A nanobody against a CBS domain-containing protein

The surface that this nanobody covered, on a CBS domain-containing protein from Oscillospiraceae, was made of one face of a helix, the loops beside it and a little of a strand. It offered a cluster of acidic side chains, an arginine and some small uncharged residues.

The target sequence: MKVRDIMTNPAISVTGEDTVCEAARVMQAHNIGALPVVSEKNTVDGIVTDRDIVLRTVSRGKDACEMKVKDIMTTEVEKITPDTDIKDAVKRLGTDKIRRVPVIEKNELVGMLSIGDIATQSGFNAEIAEAICEISK

The starting nanobody: QVQLQESGGGLVQAGGSLRLSCAASGTSLSDLRMGWYRQAPGKERELVAGISITGSSYYADSVKSRFTISRDNAKNTVYLQMNSLKPEDTAVYYCAARELGIPRYAYWGQGTQVTVSS

Structure prediction before any mutation:
């Protein structure tokens, strides 16, 4: 089973020119805590999280509706490919301590893989439990 | 179904001004990020200006300080004020909209021709 078989497609994403409050509205509307940040060419420039918003705008007293996502995003982004085997992807999530990872093909965003996506499949319970343990450390 | 309708294009002399309007129907613009694109003959379509759901704006370098995008959510309309027009601004201008969380502009007007004579 490959990442492409179970990944979320299309990925919900934002651009660097979107405001931070627009990103927060997307997070709320889709009940997700992390968004890939893409260019006009659909390349992944970064990732922005609800934690980033708290720590880089709200805690600093900044107006999220005047700040841009590119100003607070993380630019070192862990990525996988659609041809990655699911067991390897689960181990990668655990090792990298992340719950969601952008899926990239030819330098373009094609999907998003979460532990939740894998958990809806039978046959990976041991791998998921190990990954959650690693993320929680 | 979202429909966008541009108006206000036409022929203008260099140095002149035009105001484009984009009226939306089938949805409220208050939840959409809006933009103006243009396409000159033989060139790729390019983003000219964008505006967030709260009114924060963005401009291409080629039009910065000369063009102003604005929105009036009560009238469900977006505007592009174009001042100090140059022959290089001649193009078909398109109003475009996208949903938050989907960076690709999916809703487009039919376009309005702007021609700037020297």
């Amino acid at each position: 089973m490959k990442v492409r078989d179970i990944m979320t497609n299309p990925a919900i994403s934002v651009t660097g020119e979107d405001t931070v409050c627009e990103a927060a509205r997307v997070m709320q509307a889709h009940n997700i805590g992390a968004l890939p940040v893409v260019s006009e060419k659909n390349t992944v420039d970064g990732i922005v999280t609800d934690r980033d918003i708290v720590l880089r705008t709200v805690s600093r007293g900044k107006d999220a509706c005047e700040m841009k996502v590119k100003d607070i995003m993380t630019t070192e982004v862990e990525k996988i490919t659609p041809d990655t085997d699911i067991k390897d992807a689960v181990k990668r999530l655990g090792t990298d301590k992340i719950r969601r990872v952008p899926v990239i093909e030819k330098n373009e965003l094609v999907g998003m893989l979460s532990i939740g996506d894998i958990a809806t499949q039978s046959g990976f319970n041991a791998e998921i439990a190990e990954a959650i343990c690693e993320i929680s450390k | 179904q979202v429909q966008l309708q541009e108006s206000g294009g036409g022929l203008v002399q260099a140095g002149g001004s035009l105001r484009l309007s984009c009226a939306a129907s089938g949805t409220s613009l208050s939840d959409l990020r809006m933009g103006w694109y243009r396409q000159a003959p033989g060139k790729e379509r390019e983003l000219v200006a964008g505006i967030s759901i709260t009114g924060s704006s963005y401009y291409a370098d080629s039009v910065k300080s000369r063009f102003t995008i604005s929105r009036d959510n009560a009238k469900n309309t977006v505007y592009l004020q174009m001042n100090s027009l140059k022959p290089e601004d001649t193009a078909v201008y398109y109003c475009a909209a996208r949903e938050l969380g989907i960076p690709r502009y999916a809703y487009w007007g039919q376009g309005t021709q702007v021609t700037v004579s020297s």

Residues are numbered sequentially along each chain, with no antibody numbering scheme. Nothing here was measured at the bench: the structures were predicted, and each change in binding was judged from the computed interface.

At the start, the nanobody's CDR1 formed salt bridges, from Asp31 to target Arg25 and from Arg33 to target Asp18 and Glu22. In CDR3, Arg98 also paired with target Asp18. Ile53 of CDR2 and Leu100 of CDR3 lay against the target helix. Each design was made from the best one so far, the incumbent, and compared with it. Mutated residues always belong to the nanobody.

The first design put tryptophan in place of Ser57, a CDR2 residue with no steady target contact. It ranked worse. The new residue made a backbone hydrogen bond to target Lys68, and framework Tyr37 gained one to target Glu40, so the contacts did not explain the decline.

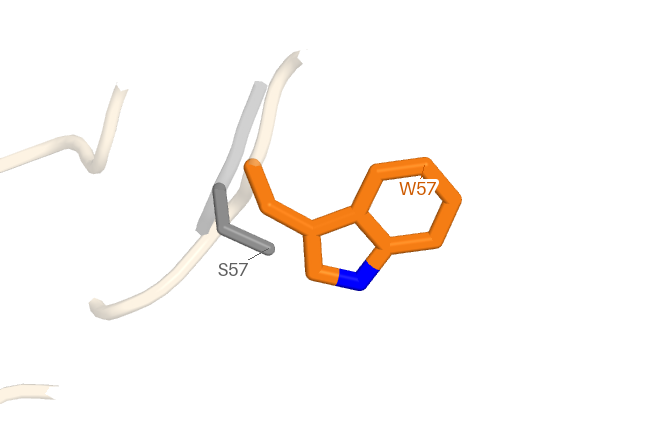
Tryptophan in place of Ser57, with the old side chain gray and the new one orange; target residues, blue in these close-ups, are too distant to be drawn here. Here and below, any dashes link polar atoms that lie close in one sampled model; only those that persist from model to model count as bonds in the text.

Next came glutamate in place of Ile53, which packed against target Glu22 and Arg25 and hydrogen-bonded to Glu22 through its backbone. Predicted affinity fell sharply. No reliable pose emerged, plausibly because a carboxylate had replaced a hydrophobic group right beside an acidic target residue.

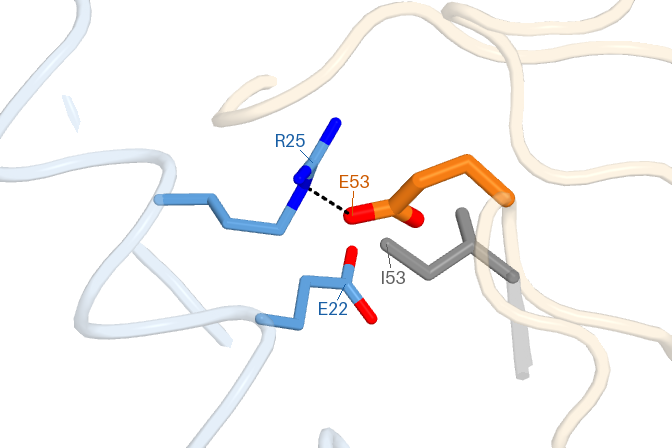
Glutamate in place of Ile53, with target Glu22 and Arg25.

One design combined asparagine in place of Thr54, lysine in place of Leu100 and arginine in place of Gly101. The threonine had grazed target Cys21 and Cys65, the leucine had packed on target Glu22 and Arg25, and the glycine had a backbone-to-backbone hydrogen bond with target Ser13. The predicted effect was strongly negative. The complex could not be placed with confidence, which suggested that an acidic surface need not welcome positive charge everywhere, though no mutation could be singled out.

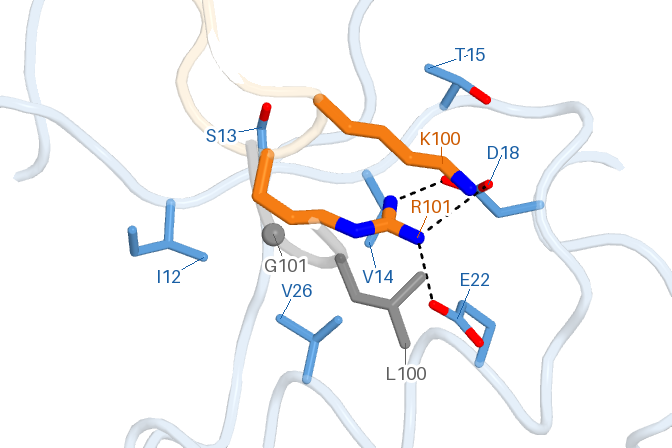
Arginine in place of Gly101 and lysine in place of Leu100, with target residues including Ser13, Asp18 and Glu22.

Glutamine in place of Ser52 lengthened a CDR2 side chain that only brushed target Thr19 and Glu22. This was predicted to diminish binding greatly. The pose became uncertain, perhaps because there was too little room for the larger residue.

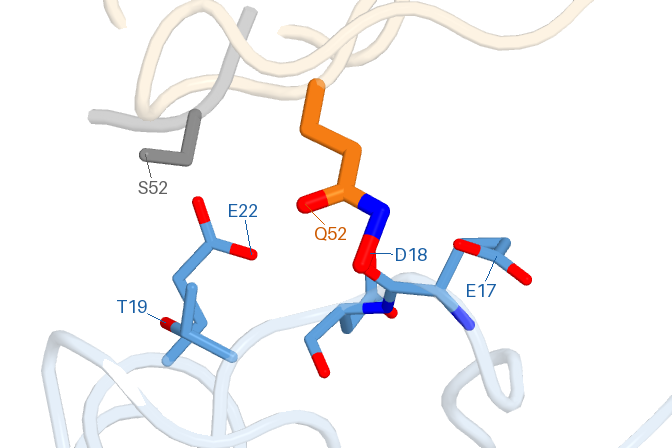
Glutamine in place of Ser52, with target Glu17, Asp18, Thr19 and Glu22.

Arginine in place of Ile53, with alanine in place of Leu100, changed both hydrophobic residues resting on target Glu22 and Arg25. The design ranked far worse and had no dependable pose. Losing nonpolar cover over the stems of those charged side chains was a likely cause.

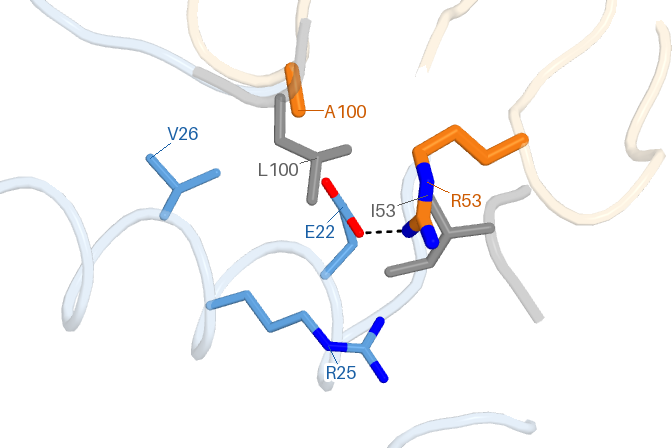
Arginine in place of Ile53 and alanine in place of Leu100, with target Glu22, Arg25 and Val26.

Another design had asparagine in place of Arg33, methionine in place of Gly101 and asparagine in place of Pro103. Besides its salt bridges, the arginine had bonded to the backbone of target Glu17. The glycine had held target Ser13, and the proline had lain across target Ser13, Val14, Thr15 and Val38. The combination was predicted to be very damaging. No convincing complex formed, and any of these mutations might have been responsible.

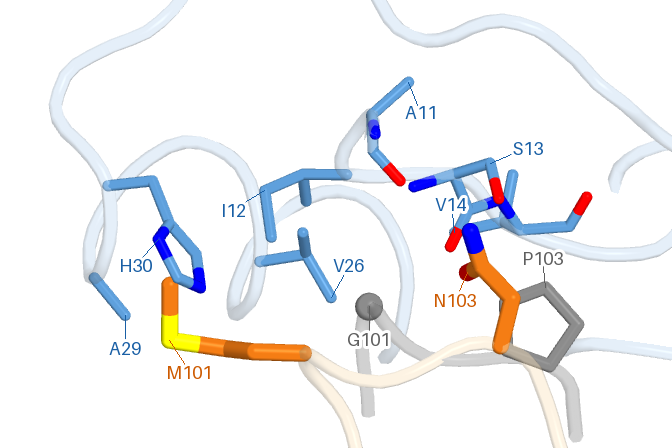
Asparagine in place of Pro103 and methionine in place of Gly101, laid onto the earlier design's pose, with target residues including Ile12, Ser13 and Val14.

Valine in place of Ser56 altered a CDR2 residue in faint contact with target Thr19 and Cys65. It was predicted to boost binding, and this design became the incumbent. The valine packed on target Thr19 and Glu66, its methyl groups probably covering surface that serine could scarcely reach.

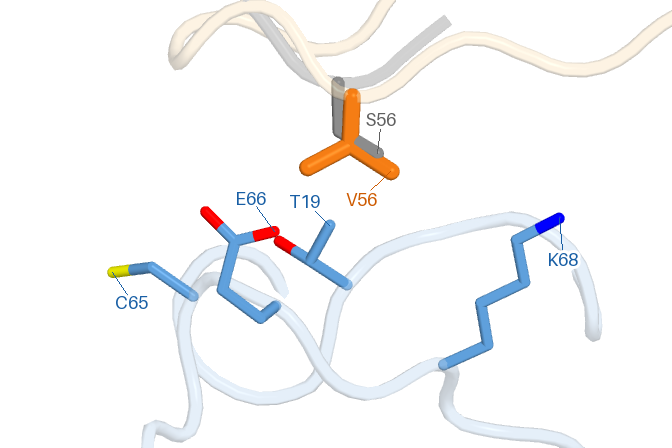
Valine in place of Ser56, with target Thr19, Cys65, Glu66 and Lys68.

Threonine in place of Val56, that same residue, was then paired with alanine in place of Ile102, which skimmed target Ser13 from CDR3. Predicted affinity fell steeply. With no trustworthy pose to inspect, the reason could only be guessed: both mutations took away hydrophobic surface.

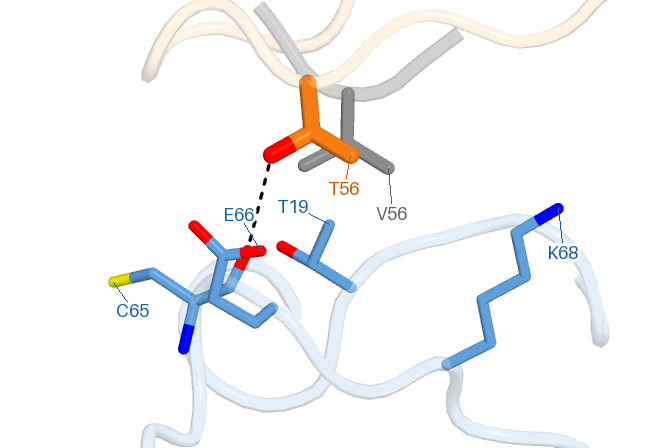
Threonine in place of Val56, with target Thr19, Cys65, Glu66 and Lys68.

Then came isoleucine in place of Leu29, histidine in place of Thr54 and tyrosine in place of Ile102. The leucine, in CDR1, had no lasting contact, while the threonine lightly touched target Cys21 and Cys65, and the isoleucine target Ser13. The predicted effect was positive, and all three mutations were carried forward. Ile29 still made no steady contact, but His54 packed on both target cysteines and Tyr102 on target Ile12. Broad rings may have filled gaps at these edges, although their contributions could not be separated.

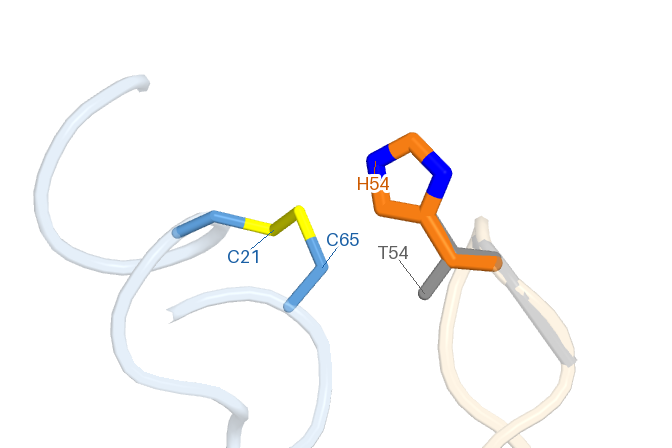
Histidine in place of Thr54, with target Cys21 and Cys65.

Glycine in place of Ser57 was tried with aspartate in place of Tyr58. The serine had grazed target Lys68, and the tyrosine had packed on target Glu17. The pair was predicted to be advantageous and joined the incumbent. Gly57 remained marginal, Asp58 packed on target Glu17 despite their like charges, and Val56 lost its packing on target Thr19 and Glu66. These contacts did not account for the gain.

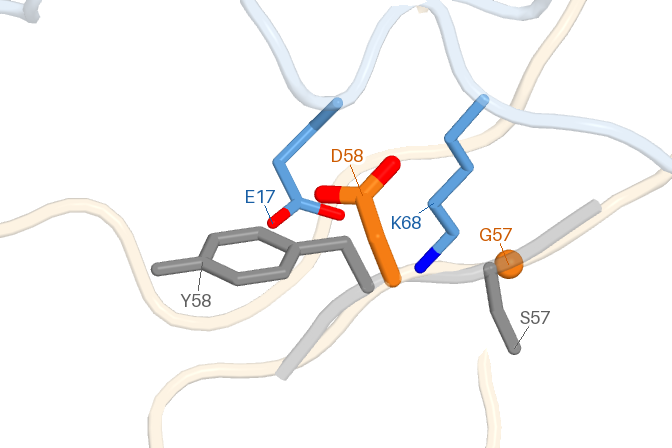
Aspartate in place of Tyr58 and glycine in place of Ser57, with target Glu17 and Lys68.

In CDR3, leucine in place of Gly101 and tryptophan in place of Tyr102 enlarged the residues contacting target Ser13 and Ile12, respectively. This design ranked much worse. The leucine met target His30 and the tryptophan target Pro10, while the backbone bond to Ser13 disappeared and the nanobody's Pro103 came off target Ser13, Val14 and Thr15. The added bulk seemed to have displaced the loop.

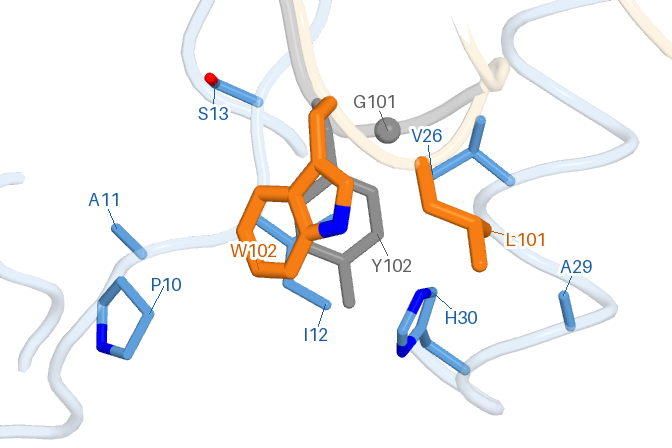
Leucine in place of Gly101 and tryptophan in place of Tyr102, with target residues including Pro10, Ile12, Ser13 and His30.

Asparagine in place of His54, threonine in place of Asp58 and methionine in place of Leu100 changed residues that packed, in turn, on the target's cysteines, its Glu17, and its Glu22 and Arg25. Together they were predicted to diminish binding severely. Asn54 and Thr58 made only glancing contacts, and Met100 kept target Glu22 but traded Arg25 for Val26. Looser packing at several points probably added up.

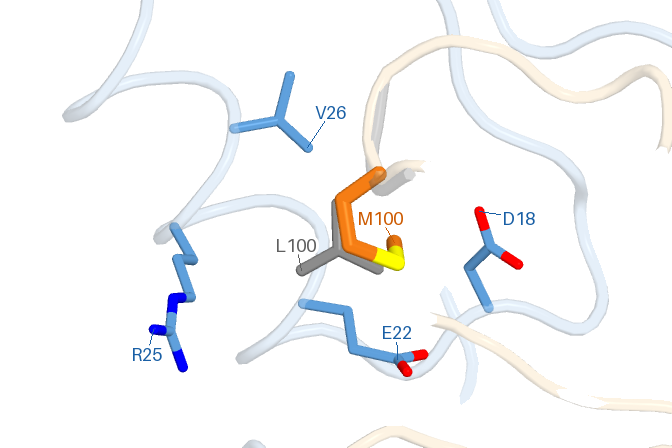
Methionine in place of Leu100, with target Asp18, Glu22, Arg25 and Val26.

Leucine in place of Ile53, on target Glu22 and Arg25, was combined with serine in place of Pro103, on target Ser13 through Thr15 and Val38. Predicted affinity fell. The leucine kept the isoleucine's contacts, whereas the serine merely brushed its surroundings. That pointed to the loss of the proline ring, without isolating it.

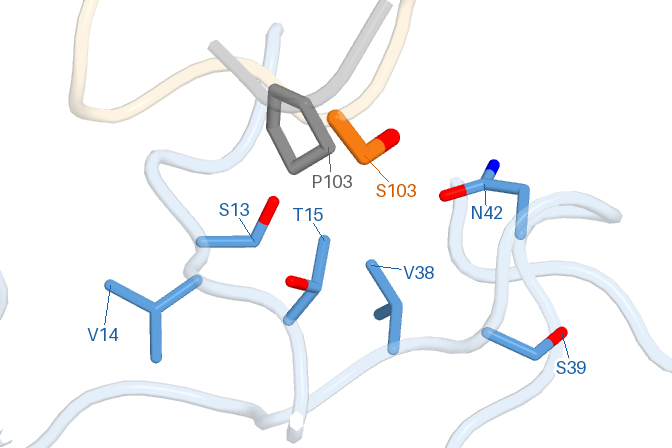
Serine in place of Pro103, with target residues including Ser13, Val14, Thr15 and Val38.

Histidine in place of Gly101, the backbone partner of target Ser13, was tested alone. The predicted effect was heavily negative. The ring packed on target Val26 and His30, but the backbone bond vanished, the nanobody's Tyr102 left target Ile12, and its Pro103 left target Ser13 and Val14. A side chain here apparently pushed the loop away, in keeping with the earlier glycine replacements.

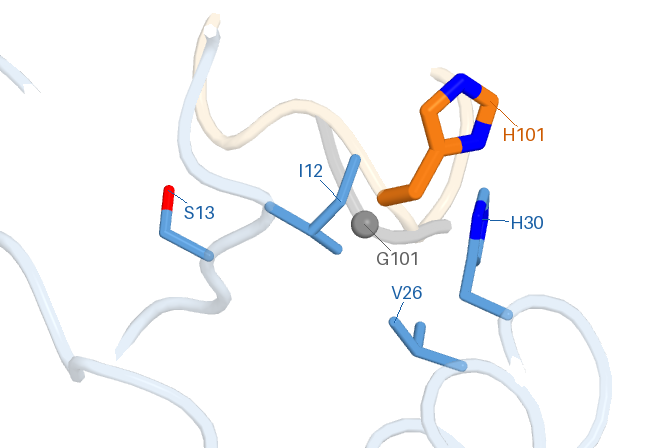
Histidine in place of Gly101, with target Ile12, Ser13, Val26 and His30.

Proline in place of Arg33 changed the residue that linked target Glu17, Asp18 and Glu22. It was predicted to be highly damaging. The proline scarcely reached Glu22, and renewed packing of the nanobody's Val56 on target Thr19 did not compensate. The lost salt bridges were the likely cause, though proline may also have distorted the backbone.

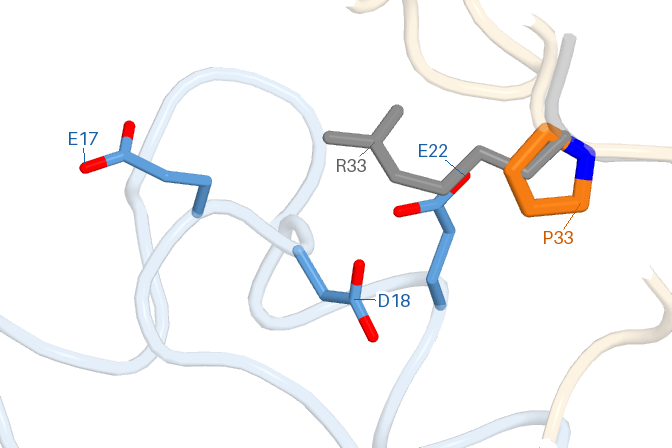
Proline in place of Arg33, with target Glu17, Asp18 and Glu22.

Threonine in place of Ser52 added a methyl group to a residue that now packed on target Glu22. The design ranked far worse. That contact survived, but the nanobody's Arg33 stopped packing on target Asp18, its Asp58 was no longer as close to the charge of target Glu17, and its Tyr37 lost a hydrogen bond that the incumbent had to target Glu40. As with glutamine, the site seemed too tight for anything larger than serine.

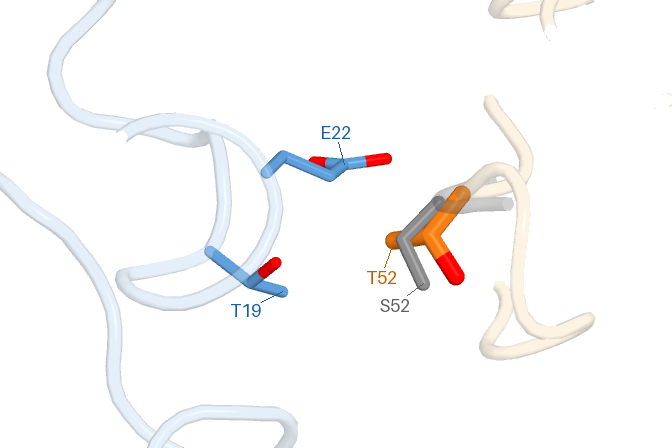
Threonine in place of Ser52, with target Thr19 and Glu22.

Methionine in place of His54, threonine in place of Tyr102 and leucine in place of Pro103 replaced the rings lying on the target's cysteines, its Ile12, and its Ser13 through Thr15 and Val38. Predicted affinity fell a long way. Met54 held only target Cys65, Thr102 just grazed target Ser13, and Leu103 shifted to target Val38, Glu40 and Asn42. The nanobody's Val56 regained target Thr19, but its Tyr37 lost target Glu40. The rings had presumably fitted these surfaces better.

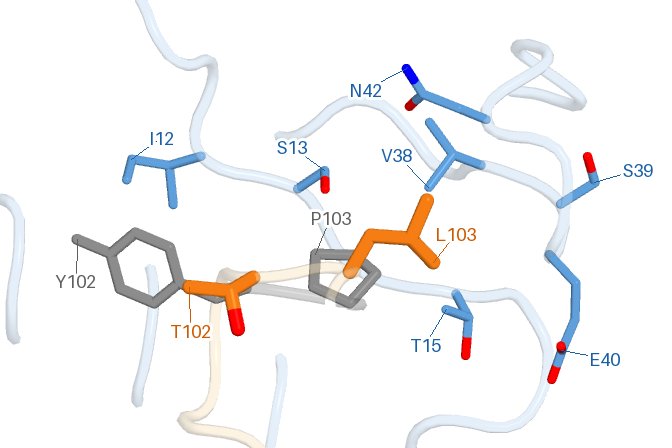
Leucine in place of Pro103 and threonine in place of Tyr102, with target residues including Ile12, Ser13, Val38 and Glu40.

Leucine in place of Ile53 returned, alongside glutamine in place of Leu100 and glutamate in place of Gly101, changing the packing on target Glu22 and Arg25 and the partner of target Ser13. The set was predicted to be severely damaging, and no credible pose was found. Since Leu53 had kept its contacts before, the polar CDR3 mutations were the likelier cause.

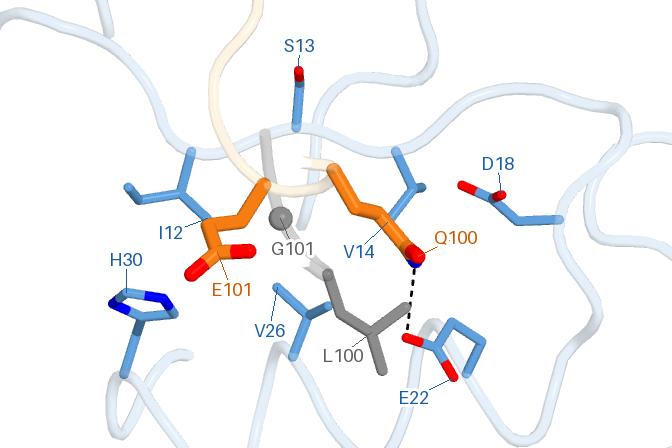
Glutamate in place of Gly101 and glutamine in place of Leu100, with target residues including Ser13, Asp18 and Glu22.

The best design overall was therefore the incumbent carrying Ile29, His54, Val56, Gly57, Asp58 and Tyr102. It ranked far better than the start, and its interface was predicted with confidence.

Its sequence: QVQLQESGGGLVQAGGSLRLSCAASGTSISDLRMGWYRQAPGKERELVAGISIHGVGDYADSVKSRFTISRDNAKNTVYLQMNSLKPEDTAVYYCAARELGYPRYAYWGQGTQVTVSS

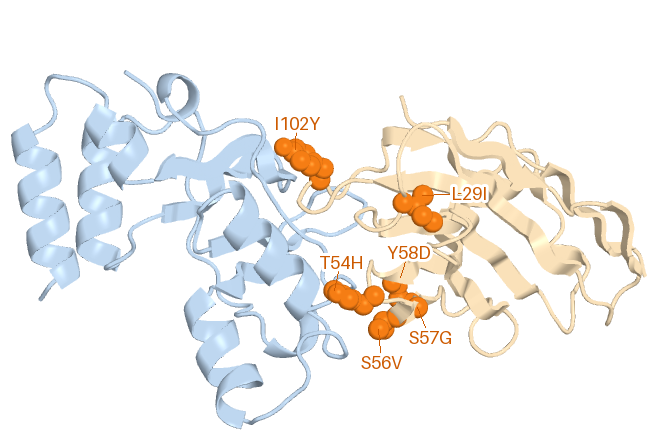
The whole final complex, with the target pale blue, the nanobody pale orange and the side chains that differ from the start as orange spheres.

For this target, the predictions favored a binder with arginine at position 33, facing target Asp18 and Glu22, and hydrophobic Ile53 and Leu100 over target Glu22 and Arg25. The salt bridges from binder Asp31 and Arg98 persisted but were never tested by mutation. Binder position 52 did best as a small serine and position 101 as glycine, which let the backbone bond to target Ser13, with Pro103 packed alongside.

At the edges, the predictions favored valine over serine at binder position 56 and, as part of combined changes, histidine at 54 against the target's cysteines, tyrosine at 102 against target Ile12, and glycine and aspartate at 57 and 58. They argued against bulk at binder positions 52, 57 and 101, against charged or polar replacements at 53 and 100, and against giving up Arg33 or Pro103.